An antibody approaching this site must deal with several kinds of chemistry at once: loops that expose acidic side chains and backbone polar groups, a short stretch of hydrophobic strand, and a helix that mixes small, nonpolar and charged residues. Each polar group it covers gives up water and needs a partner in return. The target was a DUF448 domain-containing protein from Mollicutes, possibly just one domain of the full protein. All structures and binding outcomes described here came from computation, and none from experiment.

Target sequence: MKHTPLRTCLITREKLPKNQLLRIVKTKDQGVIFDSTGKMNGRGAYIKNDIKVIKKAKQKKLLSKHFETDVHASLYETLEAMCHDA

Starting antibody Fv: VH: EVQLVESGGGLVQPGGSLRLSCAASGFSLRYYPMHWVRQAPGKGLEWVAYINAGVGITSYADSVKGRFTISADTSKNTAYLQMNSLRAEDTAVYYCARPTPYYLFYLDYWGQGTLVTVSS VL: DIQMTQSPSSLSASVGDRVTITCRASQSIRRLLAWYQQKPGKAPKLLIYSASRLQSGVPSRFSGSRSGTDFTLTISSLQPEDFATYYCQQSKGKDYKLTFGQGTKVEIK

The prefixes H: and L: mark the antibody's heavy and light chains, and residues without a prefix belong to the target. Numbering runs sequentially along each chain rather than by an antibody convention. Each variant was built on the current lead and compared with it, beginning with the starting design.

The first variant was L:Tyr96→Trp, in CDR-L3. The tyrosine lay against Ser36 and Thr37 and hydrogen-bonded to the backbone of Phe34 and Ser36. Predicted affinity fell, and the mutation was dropped. The variant could not be placed reliably on the target, so its contacts are unknown. Tryptophan is bulkier and has no hydroxyl, and it probably could not reach the same backbone groups.

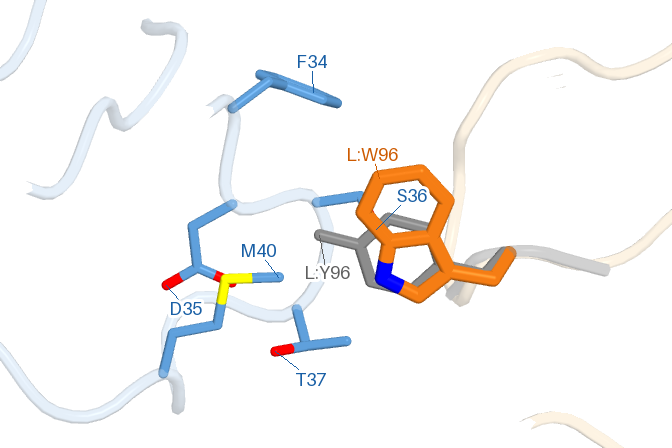
L:Tyr96→Trp beside Phe34, Ser36 and Thr37, with the old side chain gray, the new one orange and the target's residues blue. Dashes in these pictures mark polar contacts in a single prediction; the description keeps to bonds found in a majority of the models.

In CDR-L2, L:Arg53→Glu reversed the charge of a residue that formed a salt bridge with Glu77 on the target's helix. This variant was expected to be a much weaker binder and was discarded. It had no dependable modelled pose, but a likely explanation is that a carboxylate facing Glu77 turned attraction into repulsion.

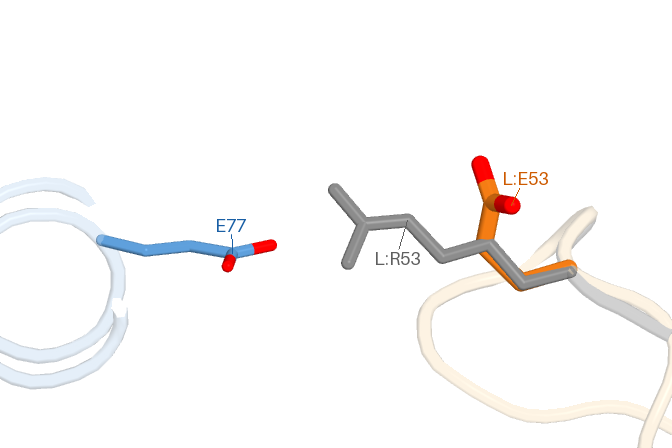
L:Arg53→Glu near Glu77, with the variant overlaid on the earlier design's pose.

L:Ser28→Thr added a methyl group to a CDR-L1 residue that only brushed Asp85. Predicted binding was essentially unchanged, so serine stayed. Threonine made equally marginal contact, although L:Arg30 now rested against Asp85. Exchanging one small hydroxyl residue for another at the rim apparently mattered little.

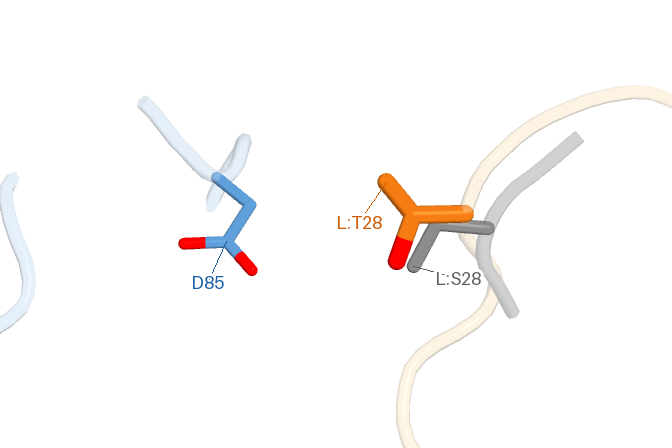
L:Ser28→Thr next to Asp85.

L:Arg53→Tyr replaced the salt-bridge partner of Glu77 with a neutral aromatic. Predicted affinity held level, and the current lead kept its arginine. The tyrosine found no lasting contact, but H:Tyr103 gained a hydrogen bond to Glu77 and the backbone of H:Tyr102 gained one to Ser74. L:Arg30 traded its salt bridge with Asp85 for a hydrogen bond to that residue's backbone. The bridge to Glu77 thus seemed replaceable, which suggests that glutamate at this position had suffered mainly from its negative charge.

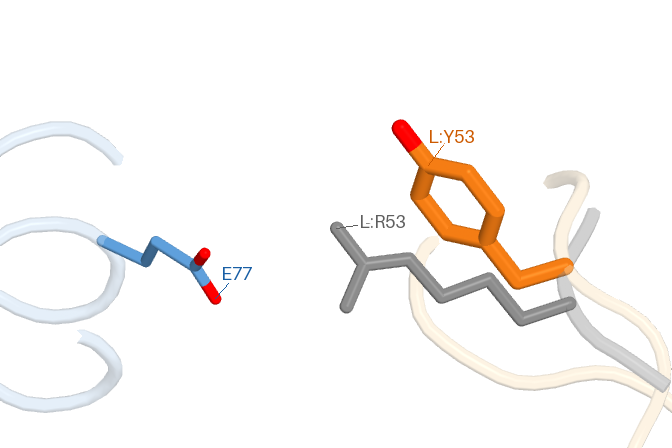
L:Arg53→Tyr near Glu77.

H:Tyr31→Arg altered CDR-H1, where the tyrosine leaned on Asp29 and used its backbone to hydrogen-bond with Gln30. Predicted affinity rose, and this variant became the current lead. Arginine stayed against Asp29 and hydrogen-bonded to its backbone, while the bond to Gln30 disappeared. In CDR-H3, hydrogen bonds formed from the H:Tyr102 backbone to Ser74 and from H:Tyr103 to Glu77. A flexible, positive side chain plausibly suits this acidic spot, though no salt bridge was seen. The CDR-H3 bonds are unlikely to be the whole explanation, since they had also appeared with L:Arg53→Tyr without a net gain.

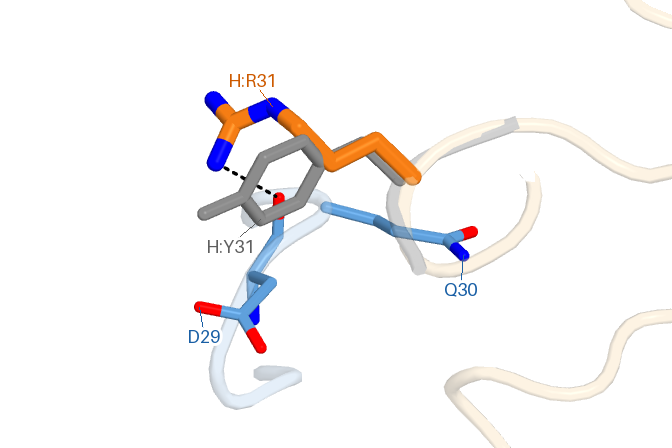
H:Tyr31→Arg beside Asp29 and Gln30.

Next came H:Ile57→Asp in CDR-H2, where isoleucine sat against Thr37, Lys39 and Met40. The modelled interface improved, and this variant, which also carried H:Arg31, took over as the current lead. Aspartate kept contact with Thr37 and Met40 and added a hydrogen bond to Thr37. There were apparent costs: it lay near the similarly charged Asp35 and no longer touched Lys39. L:Tyr96 also lost its contact with Thr37 and its bond to the Ser36 backbone, and H:Tyr103 lost its close packing with Glu77. Giving the Thr37 hydroxyl a polar partner may have outweighed these costs, but the contacts explain the gain only in part.

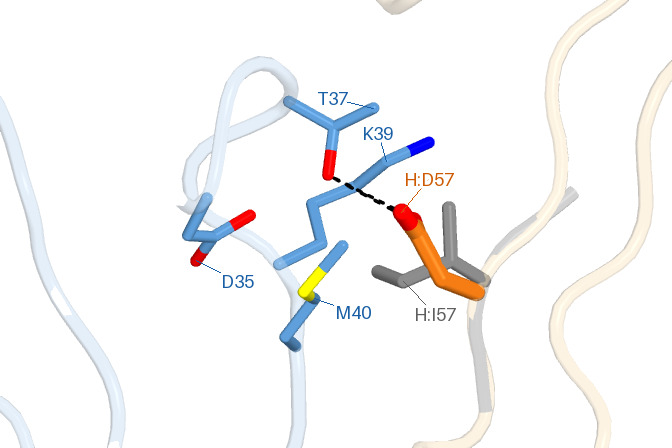
H:Ile57→Asp among Asp35, Thr37, Lys39 and Met40.

H:Arg31→Tyr restored the original residue while retaining H:Asp57. In the current lead, the arginine only grazed Asp29 and Gln30. Predicted binding was far weaker, so arginine remained. Tyrosine recovered its old contacts with both residues, but H:Tyr102 shifted its backbone hydrogen bond from Ser74 to Thr78, L:Arg30 lost its bond to the His84 backbone, and L:Lys92 left Met82. Arginine had now been preferred in both backgrounds, perhaps through longer-range electrostatics or an effect on how the whole Fv sat. Sparse direct contact did not make it expendable.

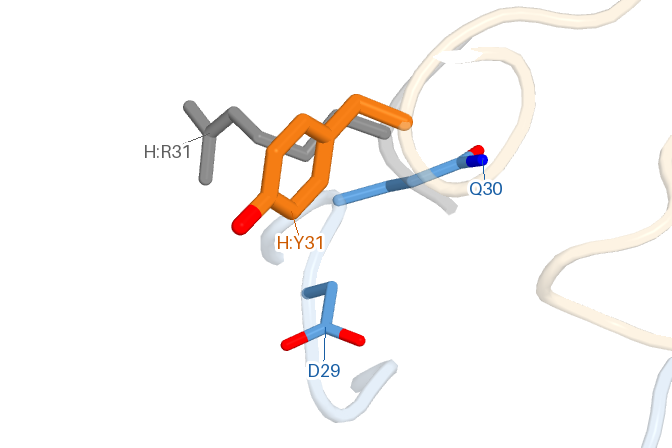
H:Arg31→Tyr beside Asp29 and Gln30.

L:Ser28→Thr was then tried in the current lead, where the serine hydrogen-bonded to Asp85. There was no appreciable change in predicted affinity, and the mutation was not adopted. Threonine made no persistent contact with the target, so the serine's bond was evidently worth little, as is common where water competes freely.

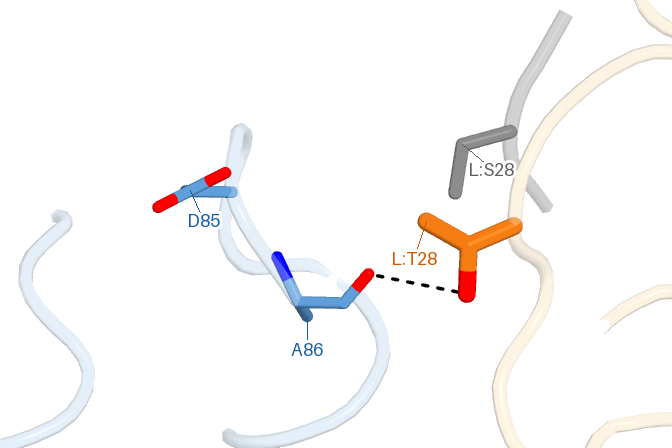
L:Ser28→Thr near Asp85 and Ala86.

H:Tyr103→His put a smaller ring in CDR-H3, in place of a tyrosine that rested on Ser74 and hydrogen-bonded to Glu77. The modelled interface deteriorated sharply, and tyrosine was retained. Histidine made only glancing contact with Ile33, Phe34, Ser36 and Thr78. New contacts elsewhere, from H:Tyr102 to Ser74, H:Leu104 to Ile33 and a salt bridge between L:Arg66 and Asp85, did not compensate. Histidine was probably too short to cover Ser74 and reach Glu77.

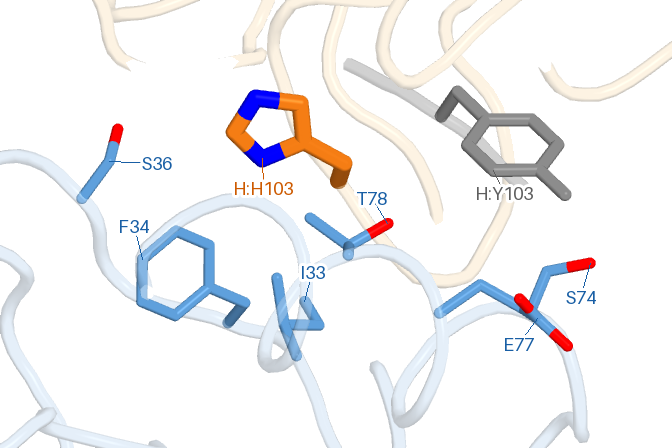
H:Tyr103→His with Ile33, Phe34, Ser36, Ser74, Glu77 and Thr78.

H:Gly54→Leu introduced a side chain in CDR-H2, where glycine made only faint contact with Gln30. Predicted affinity fell steeply, and the variant was set aside. With no trustworthy pose, the cause is uncertain. Leucine may have crowded the target's loop, or CDR-H2 may need a backbone conformation that only glycine adopts easily.

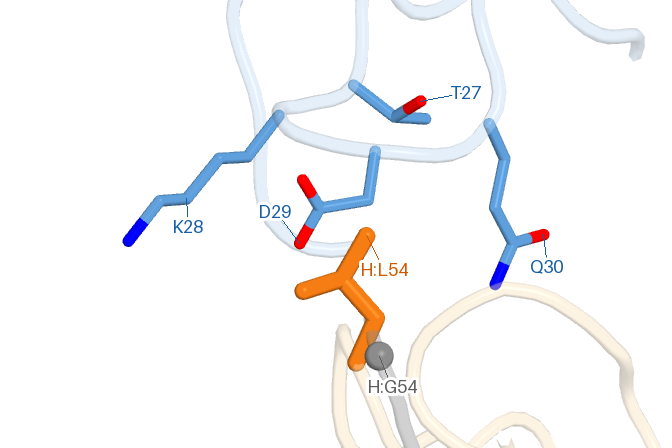
H:Gly54→Leu near Thr27, Lys28, Asp29 and Gln30, with the variant overlaid on the earlier design's pose.

One position along, H:Val55→Ile lengthened a residue that nestled against Thr27 and Met40 while its backbone hydrogen-bonded to Asn41. The variant was expected to be a weaker binder, so valine stayed. Isoleucine preserved all of these interactions. Farther away, L:Tyr96 regained contact with Thr37 and L:Arg30 lost its bond to the His84 backbone. The local contacts do not explain the decline, though the extra carbon may have nudged the Fv out of a snug fit.

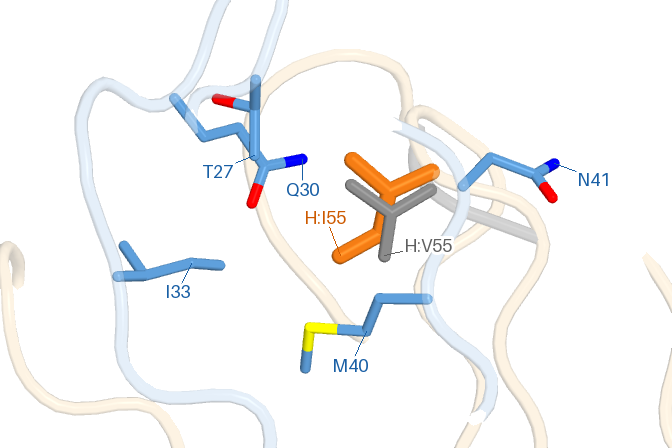
H:Val55→Ile beside Thr27, Met40 and Asn41.

H:Leu104→Trp enlarged a CDR-H3 residue that lay at the fringe of Ile33, Phe34 and Met40. Predicted binding was about the same, and the current lead stood. Tryptophan settled against Gln30 and Ile33, and H:Phe105 picked up Met82. There was evidently room for a large ring, but the added contact brought no net benefit.

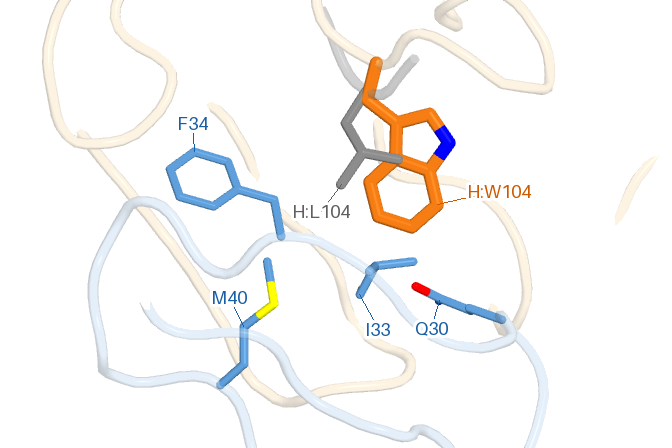
H:Leu104→Trp among Gln30, Ile33, Phe34 and Met40.

In CDR-L1, L:Leu32→Val shortened a side chain that covered Ala81 and Met82. The modelled interface neither improved nor deteriorated noticeably, and leucine was kept. Valine reached only Ala81, but H:Phe105 came into contact with Met82 and H:Arg31 moved against Asp29. The phenylalanine may have covered what the shorter residue left exposed.

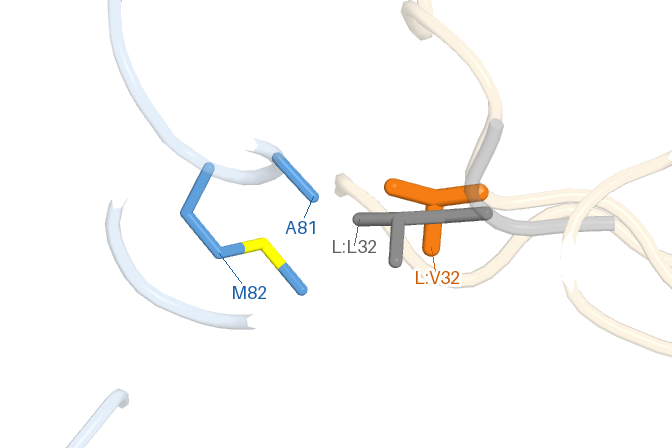
L:Leu32→Val against Ala81 and Met82.

H:Phe105→Ser removed the CDR-H3 ring that lay on Thr78. Predicted affinity fell, and the mutation was rejected. Serine did not engage the target consistently. H:Tyr103 also lost its hold on Ser74 and Glu77, and H:Tyr102 its backbone bond to Ser74, although L:Tyr96 recovered its contacts with Thr37 and the Ser36 backbone. The phenylalanine probably braced the neighbouring tyrosines against the helix as well as covering Thr78.

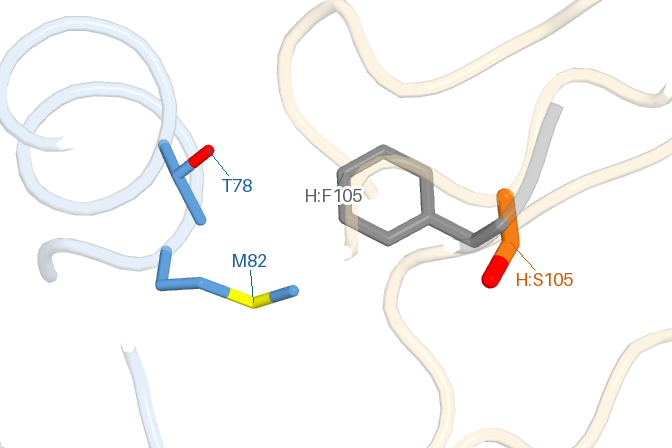
H:Phe105→Ser near Thr78 and Met82.

L:Tyr96→Phe deleted the hydroxyl from a residue that, in the current lead, hydrogen-bonded to the Phe34 backbone and touched Ser36 and Met40. Predicted binding was much weaker, so tyrosine stayed. Phenylalanine kept only the Ser36 contact. H:Val55 lost its backbone bonds to Asn41 and H:Asp57 moved away from Asp35, while H:Tyr103 pressed closer to Glu77 and L:Ser50 formed a hydrogen bond with it. Together with the tryptophan result, this suggests that the hydroxyl anchored CDR-L3 and helped hold nearby CDR-H2 in register.

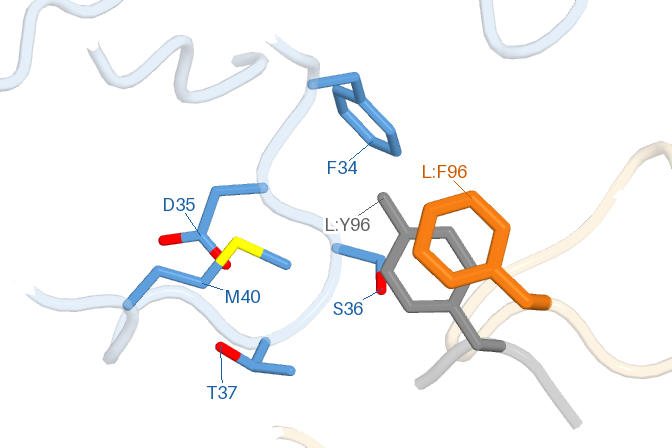
L:Tyr96→Phe with Phe34, Ser36 and Met40.

The best design overall carried H:Tyr31→Arg + H:Ile57→Asp. It was expected to be a far stronger binder than the starting antibody, although its interface was modelled with only moderate confidence.

Final sequence: VH: EVQLVESGGGLVQPGGSLRLSCAASGFSLRRYPMHWVRQAPGKGLEWVAYINAGVGDTSYADSVKGRFTISADTSKNTAYLQMNSLRAEDTAVYYCARPTPYYLFYLDYWGQGTLVTVSS VL: DIQMTQSPSSLSASVGDRVTITCRASQSIRRLLAWYQQKPGKAPKLLIYSASRLQSGVPSRFSGSRSGTDFTLTISSLQPEDFATYYCQQSKGKDYKLTFGQGTKVEIK

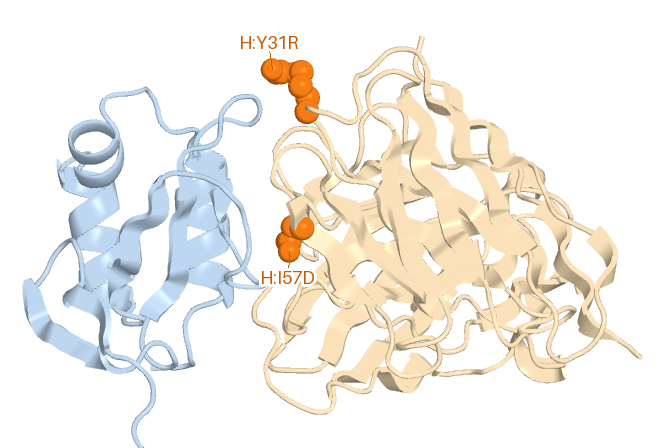
The whole final complex, with the target pale blue, the antibody pale orange and the side chains of H:Arg31 and H:Asp57 as orange spheres.

For this target, the predictions favor arginine over tyrosine at H:31, near Asp29, and aspartate over isoleucine at H:57, where it can hydrogen-bond to Thr37. Along the strand and the loop that follows it, they favor tyrosine at L:96, with its hydroxyl on the Phe34 backbone, and a compact valine at H:55 against Thr27 and Met40, with glycine before it at H:54. On the helix they favor aromatic residues: tyrosine at H:103 to span Ser74 and Glu77, and phenylalanine at H:105 over Thr78. There was more latitude at L:28, L:32 and H:104, and L:53 accepted either arginine or neutral tyrosine. The changes predicted to weaken binding, and so to be avoided, are a negative charge at L:53 facing Glu77, extra bulk at H:54 or H:55, smaller side chains at H:103 or H:105, and aromatic rings without the hydroxyl at L:96.